# Side-chain replacements at the interface of a nanobody and a DUF86 protein

## The starting interface

The starting design was a 118-residue nanobody (VHH) modelled against helices and a connecting loop of a DUF86 domain-containing protein from Bacillota. All structures and outcomes described here were computed predictions, not experimental measurements.

Target sequence: MVKAEVLRKRLEQMNASLNKIKRYKDISLDEFISDDIIQDVVEYNLFIAINMMADIATHIVIDEQLGSVNSMGDAFEILCQKGYISKEEVSLYKNMIGFRNILSHEYVKINKELVYSVAKNNIVDFQKFILFVHENFM

Starting nanobody sequence: ELQLVESGGGLVQAGGSLTVSCAASGRTSSILLMGWSRQAPGKERELVAVILGDVLTGYADTVKGRFTISRDNAKNTLYLQMNSLKPEDTAMYYCAAQLEDDLREEYWGQGTQVTVSG

Modelled complex:
Amino acid sequence: MVKAEVLRKRLEQMNASLNKIKRYKDISLDEFISDDIIQDVVEYNLFIAINMMADIATHIVIDEQLGSVNSMGDAFEILCQKGYISKEEVSLYKNMIGFRNILSHEYVKINKELVYSVAKNNIVDFQKFILFVHENFM
Amino acid sequence: ELQLVESGGGLVQAGGSLTVSCAASGRTSSILLMGWSRQAPGKERELVAVILGDVLTGYADTVKGRFTISRDNAKNTLYLQMNSLKPEDTAMYYCAAQLEDDLREEYWGQGTQVTVSG
Repeated sequence: MVKAEVLRKRLEQMNASLNKIKRYKDISLDEFISDDIIQDVVEYNLFIAINMMADIATHIVIDEQLGSVNSMGDAFEILCQKGYISKEEVSLYKNMIGFRNILSHEYVKINKELVYSVAKNNIVDFQKFILFVHENFM
Repeated sequence: ELQLVESGGGLVQAGGSLTVSCAASGRTSSILLMGWSRQAPGKERELVAVILGDVLTGYADTVKGRFTISRDNAKNTLYLQMNSLKPEDTAMYYCAAQLEDDLREEYWGQGTQVTVSG
């Protein structure tokens, strides 16, 4: 059984990062592209939120003894196979892992239109994951 | 090695619609990011749309609401549905991809011409 307290701390970090991103929910694409400080804040906090989401999923899979996790995306596949999340949800979460890999590379040109789109449109998906964890494992 | 081949370009009247496709072959299981860029004569290449995986998308402001990027992973094919076409959309449209195991390398197709008349 996964301990709710371990999950709560990670969910709090995830929420804190999401709240920082949401401060910019009304920004235009032109404003985002022209301001590298806003870009840094949004990109960093998306990176943190995705890392917390993957870490939470990994803790659940391991502590509930649902399978072996060898890569960041494995936990979501196992949760899907066990019926906890849909195939659509797992596809999105694994795509977020791929997005996180782009955010972590120092010399890779980061597509700012993609970052903007995730920050504007996908916060609700992180919130759905948080609710899922609360309802099923806390 | 990843290879990208575009198709579906052609002549279309203003206000019309067109879908261009990009077939990927080779190391397709490693593809993380795909996108469309375009270049009009005498202008610099510009991003049109990008998709990460098959879900996360981004668009240039000039095409938002008119163009839709999508990807069929089973067919290893990228699509760009272009609606409400304008003469300003006339360009060579290029497919591009980046692989998850080396994001610094960009792979490009040879392009497909889209011409919007009227």

Residues were numbered sequentially along each chain, without an antibody numbering scheme. In the binder's CDR2, L52 lay against target N95, G98, F99, I102 and L114, and L56 against target N95, M96 and V118. Binder D54 hydrogen-bonded to target S91 and N95, T57 made a backbone hydrogen bond to target S117, and V50 touched target N111.

In CDR1, L32 and L33 met target I102, with L32 also covering target G98. In CDR3, L103 contacted target I102, H105 and V108, and R104 rested on target Y107. Framework L47 touched target E113, while framework D61 sat against target L29, near the like-charged target D30.

Each variant was built on and compared with the best design so far, called the template.

## CDR2 and CDR3 contacts

For the T57I/D102R variant, the predicted binding affinity declined. Binder I57 kept the backbone hydrogen bond to target S117, and binder position 102 made no lasting contact as either aspartate or arginine. Elsewhere, binder D54 lost its hydrogen bond to target N95. That indirect change may have contributed, but it could not be assigned to either replacement.

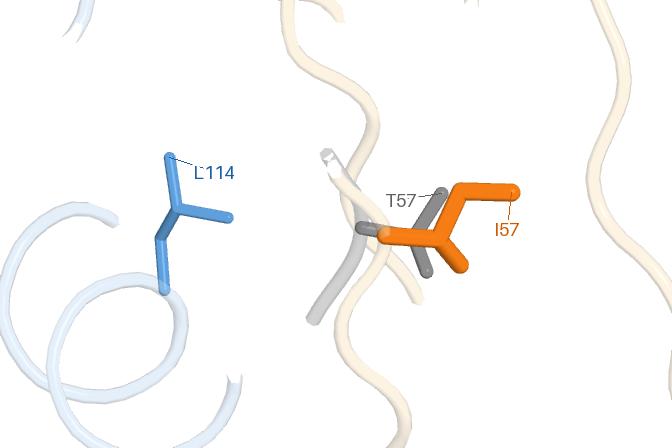
Binder T57I is shown near target L114, with the old side chain in gray, the new one in orange and the target residue in blue. In every panel, a dashed line is a polar contact in that particular model; the description keeps to bonds found in a majority of the models.

The R104D variant was expected to bind about as well as the template, which was retained. The arginine had rested on target Y107, whereas the shorter aspartate only grazed target H105, Y107 and V108. A positive charge therefore appeared unnecessary at this CDR3 position.

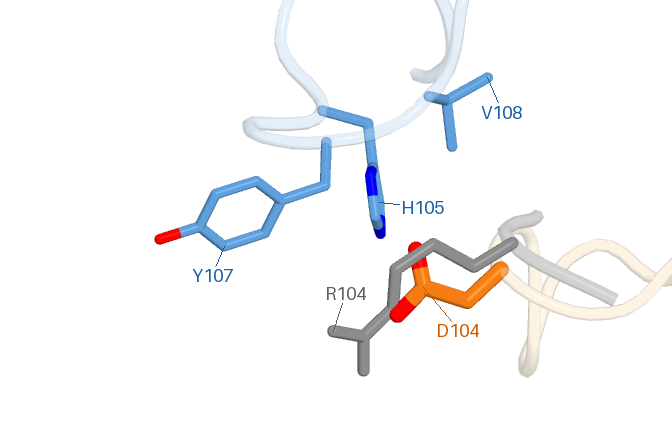
Binder R104D is shown with target H105, Y107 and V108.

The computed binding outcome for G53S, relative to the template, was a loss. Glycine and serine alike made only marginal contact with target N95. Around them, binder V55 settled against N95, but binder D54 lost its hydrogen bond to target S91. Glycine permits backbone shapes that other residues resist, so adding a side chain may have distorted this part of CDR2.

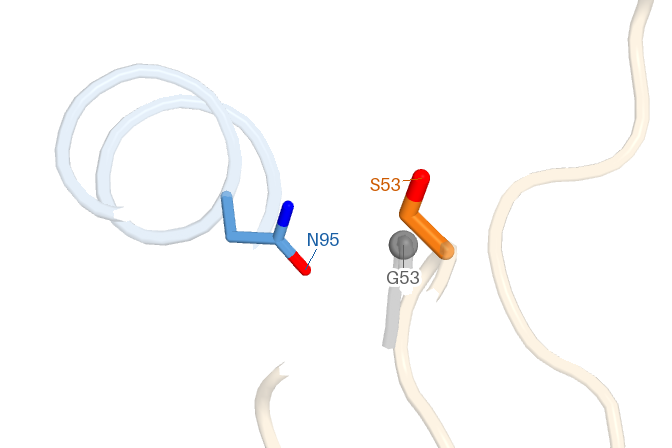
Binder G53S is shown beside target N95.

D54Y/T57F was judged strongly unfavorable for predicted binding. The variant could not be placed reliably on the target, leaving its contacts unknown. In the template, D54 had hydrogen-bonded to target S91 and N95, and T57 had a backbone hydrogen bond to target S117. Aromatic rings may have been too bulky for these polar sites, although their separate effects were unresolved.

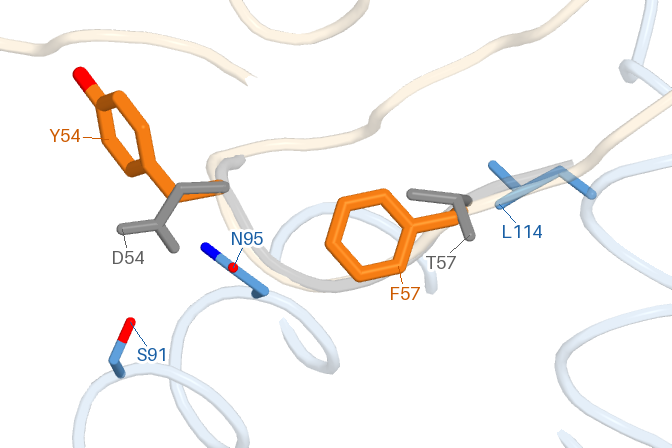
Binder D54Y/T57F is shown with target S91, N95 and L114.

With V55S, the modelled affinity improved, and this variant became the template. Valine had only skimmed target S91, L92 and N95, whereas serine formed a hydrogen bond to N95. A small hydroxyl side chain is a natural partner for an asparagine amide, and the gain probably came from exchanging a poorly used nonpolar group for that interaction.

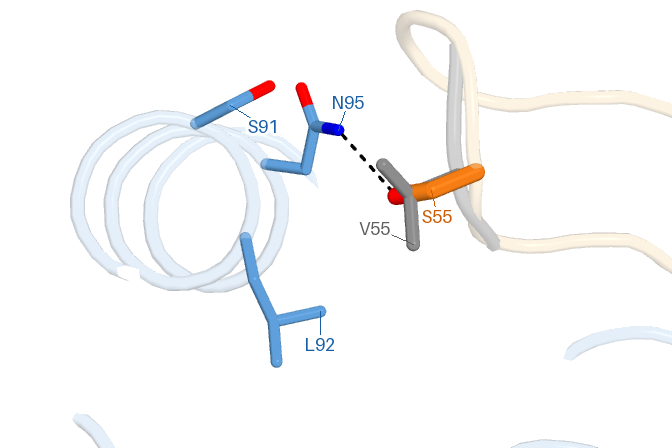
Binder V55S is shown with target S91, L92 and N95.

## Nonpolar contacts across the CDRs

The V50Y/L56Q variant was predicted to bind far less tightly than the template, and no dependable binding mode emerged. Binder V50 had touched target N111, and L56 had lain against target N95, M96 and V118. Tyrosine may have crowded the first site, or glutamine may have been too polar for the methionine and valine at the second.

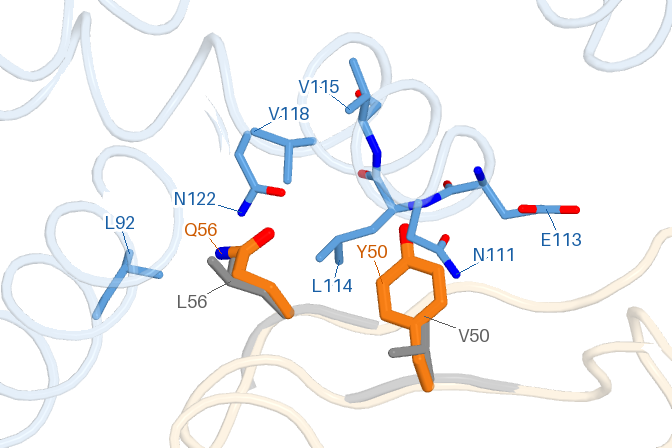
Binder V50Y/L56Q is laid onto the template's pose, with target residues including N111, L114 and V118.

The predicted binding outcome for L103W was a large loss. Leucine had fitted against target I102, H105 and V108, where a helix gives way to the loop. With tryptophan, the position of the nanobody became uncertain. The large, rigid indole plausibly did not fit a site that accommodated a branched aliphatic side chain.

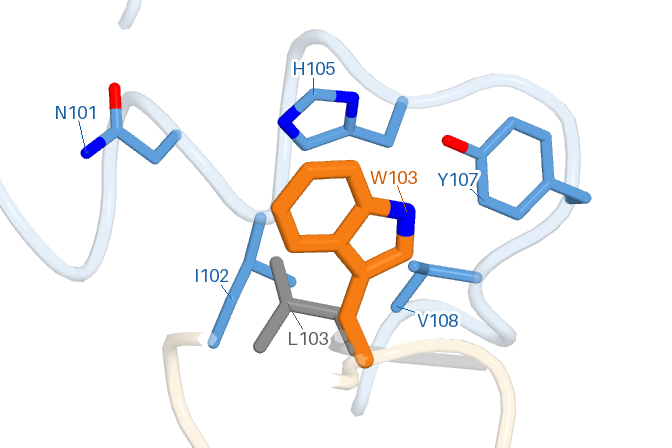
Binder L103W is shown with target N101, I102, H105, Y107 and V108.

L32I/Q98Y counted as a setback for modelled binding. Binder I32 still met target G98 but no longer reached I102, perhaps because isoleucine branches closer to the backbone. Binder Y98 contacted target I110, where glutamine had only brushed target V108. Binder V50 also gained target L114, while L56 lost target V118. The lost packing may have outweighed the additions, but neither replacement was tested alone.

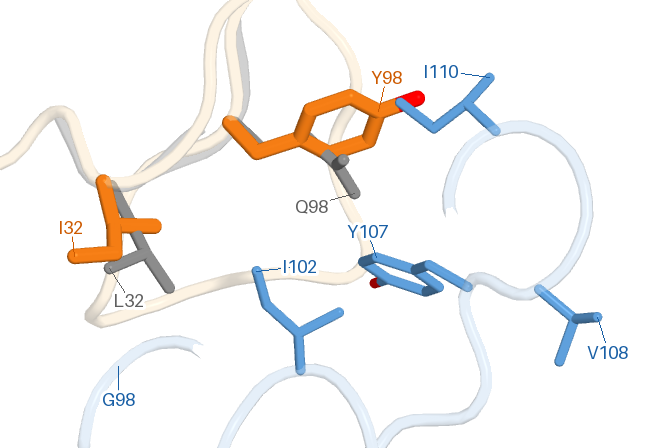
Binder L32I/Q98Y is shown with target G98, I102, Y107, V108 and I110.

For L103Y, the computed affinity fell sharply. As with tryptophan, no trustworthy arrangement of the complex was obtained once the leucine facing the target's I102 and H105 was replaced. The similar results for these aromatic residues suggested that the site favored leucine's compact shape over a broad, flat ring.

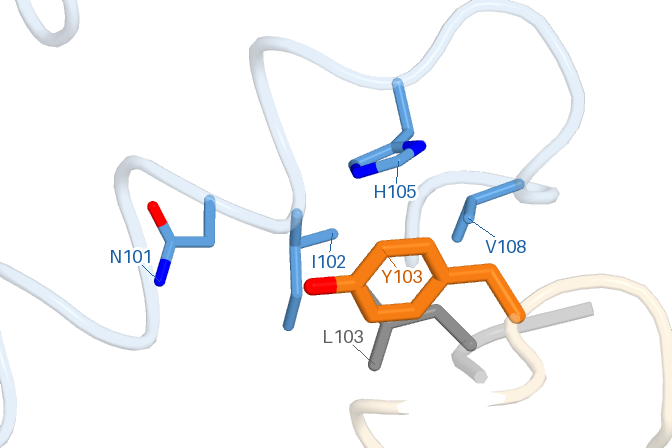
Binder L103Y is shown with target N101, I102, H105 and V108.

## The target loop and its flanks

The R104E variant was expected to bind more tightly than the template and was carried forward alongside V55S. In the template, R104 lay against target H105; glutamate contacted both H105 and Y107, although binder L33 loosened its contact with target I102. Because aspartate had made little difference on the earlier template, negative charge alone was an unlikely explanation. Glutamate's extra methylene may have supplied the reach needed to pack against these rings.

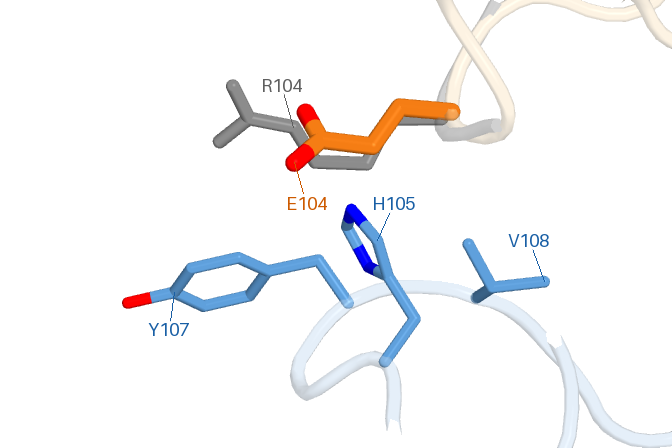
Binder R104E is shown with target H105, Y107 and V108.

Relative to this template, the modelled binding outcome for L33E/S55G was a large loss. The complex was too uncertain for new contacts to be assigned. Glycine removed the serine that had hydrogen-bonded to target N95, while glutamate introduced a charge where L33 had lightly touched target I102 and L114. A carboxylate beside those nonpolar residues could have been costly, as could the missing hydroxyl or a more flexible CDR2.

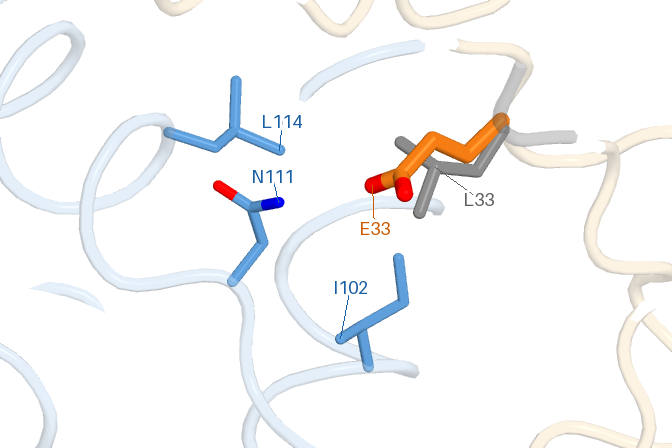
Binder L33E is laid onto the template's pose, with target I102, N111 and L114.

V50E/Q98R was judged favorable for predicted binding, and both replacements joined the template. Binder E50 kept valine's contact with target N111 and added a hydrogen bond to it. Binder R98 packed against target V108, which glutamine had scarcely reached, and framework L47 gained contact with target N111. A carboxylate suits an amide partner, and arginine's long stem can lie against valine, so either replacement or both may have produced the gain.

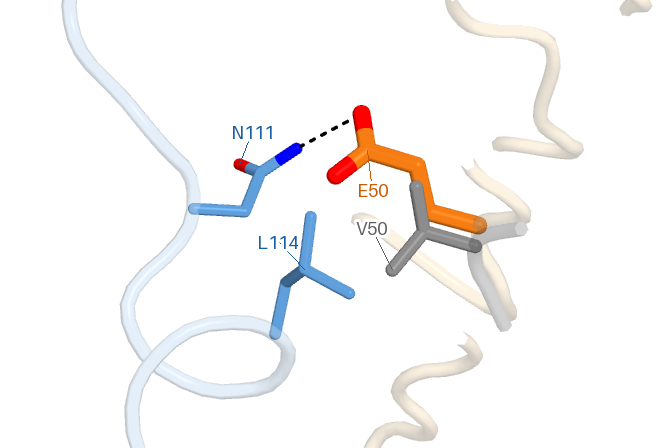
Binder V50E is shown with target N111 and L114.

## The target surface beneath CDR2

For G53N/L56D, the predicted affinity declined steeply. Binder N53 packed against and hydrogen-bonded to target N95, which glycine had hardly touched. Binder D56 kept target V118 and bonded to target S117 but gave up leucine's contacts with target N95 and M96, while binder Y59 gained a backbone hydrogen bond to target E113. Packing was lost between binder L47, E50 and L52 and target E113, N111 and N95, respectively. The added hydrogen bonds apparently did not compensate for the poorer fit.

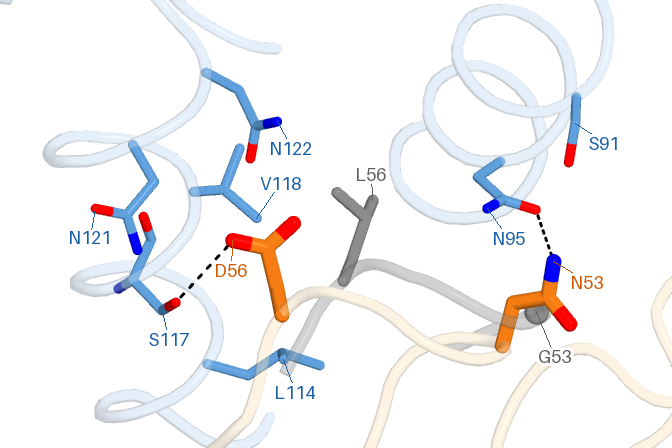
Binder G53N/L56D is shown with target residues including N95, S117 and V118.

The E50I/G58H variant was expected to bind less tightly than the template. Binder I50 touched target N111 and L114 but lacked glutamate's hydrogen bond. Binder H58 packed against target E113, L114 and S117, which glycine had only grazed, and hydrogen-bonded to S117 and the E113 backbone. Binder L56 and L103 also gained target F99 and V108, respectively.

However, binder T57 lost its backbone hydrogen bond to target S117, and framework L47 and D61 parted from target N111 and L29, respectively. Histidine may have displaced its neighbors, but its effect could not be separated from the removal of E50.

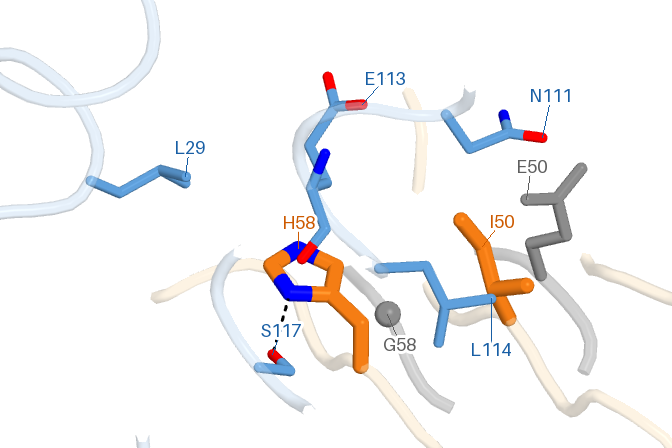
Binder E50I/G58H is shown with target L29, N111, E113, L114 and S117.

The computed binding outcome for E50M/S55D was a loss against the template. Like isoleucine, binder M50 contacted target N111 and L114 without a hydrogen bond. Binder D55 preserved serine's bond to target N95, but neighboring D54 lost its bond to target S91, possibly because the adjacent carboxylates repelled each other. The result was consistent with a preference for glutamate at binder position 50, without isolating it.

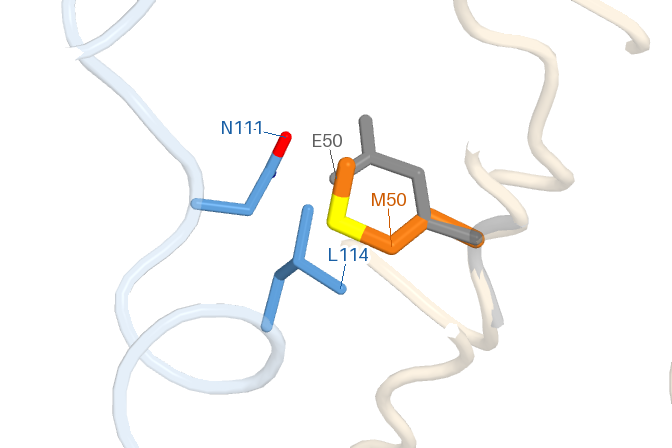
Binder E50M is shown with target N111 and L114.

E50H/R98L rated as strongly detrimental to predicted binding, and the nanobody shifted on the target. Binder H50 left target N111, hydrogen-bonding to target S117 and N122 and packing against S117 and V118. Binder L98 met target I110 and L114 in place of V108. Binder L32 and L33 gained target F99, and L33 also reached target L114, but binder L52 lost target G98 and L114, and L47 lost target N111. The new contacts thus seemed to belong to a different, less favorable placement.

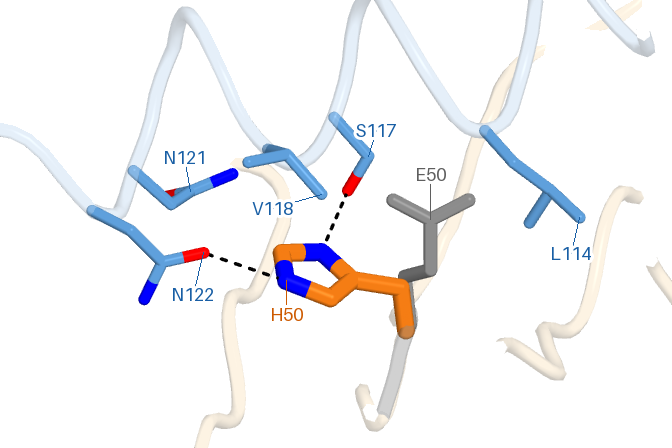
Binder E50H is shown with the template laid onto the new pose, beside target L114, S117, V118, N121 and N122.

## The overall interface

The best design was V50E/V55S/Q98R/R104E. It ranked far above the starting design in predicted binding, and its interface was modelled with confidence.

Final nanobody sequence: ELQLVESGGGLVQAGGSLTVSCAASGRTSSILLMGWSRQAPGKERELVAEILGDSLTGYADTVKGRFTISRDNAKNTLYLQMNSLKPEDTAMYYCAARLEDDLEEEYWGQGTQVTVSG

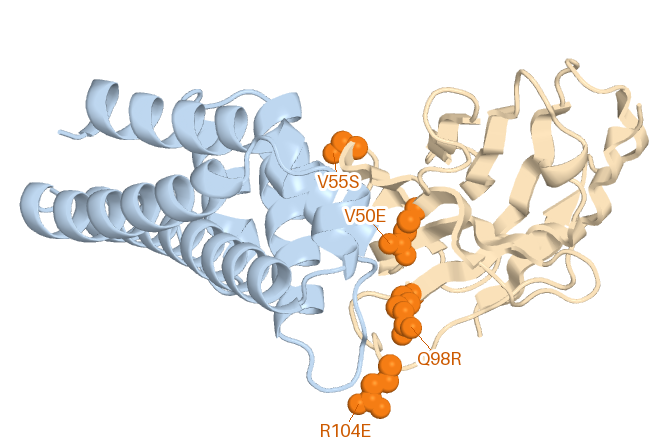
The whole final complex is shown with the target in pale blue, the binder in pale orange and the side chains that differ from the start as orange spheres.

The predictions favored a binder that covered the target's nonpolar helical surface with leucines: L32 on target G98 and I102, L52 on target G98, F99 and L114, L56 on target M96 and V118, and L103 on target I102 and H105. L52 was never replaced, so its role was inferred from contacts alone.

Around these residues, the predictions favored small polar side chains, D54 and S55, at the target's S91 and N95 patch, along with glycine at binder position 53 and an intact backbone hydrogen bond between binder T57 and target S117. The target loop was best matched by longer side chains: E50 bonding to target N111, R98 against target V108, and E104 across target H105 and Y107. The support for E50 and R98 came only from combined replacements.

The clearest features to avoid were tryptophan or tyrosine at binder position 103 and, less severely, serine at 53. Paired replacements also cautioned against polar residues at binder position 56, a negative charge at 33, and aromatic rings at 50, 54 or 57. Additional contacts did not in themselves improve predicted binding, and variants that gained them while disturbing the existing CDR2 contacts consistently ranked lower.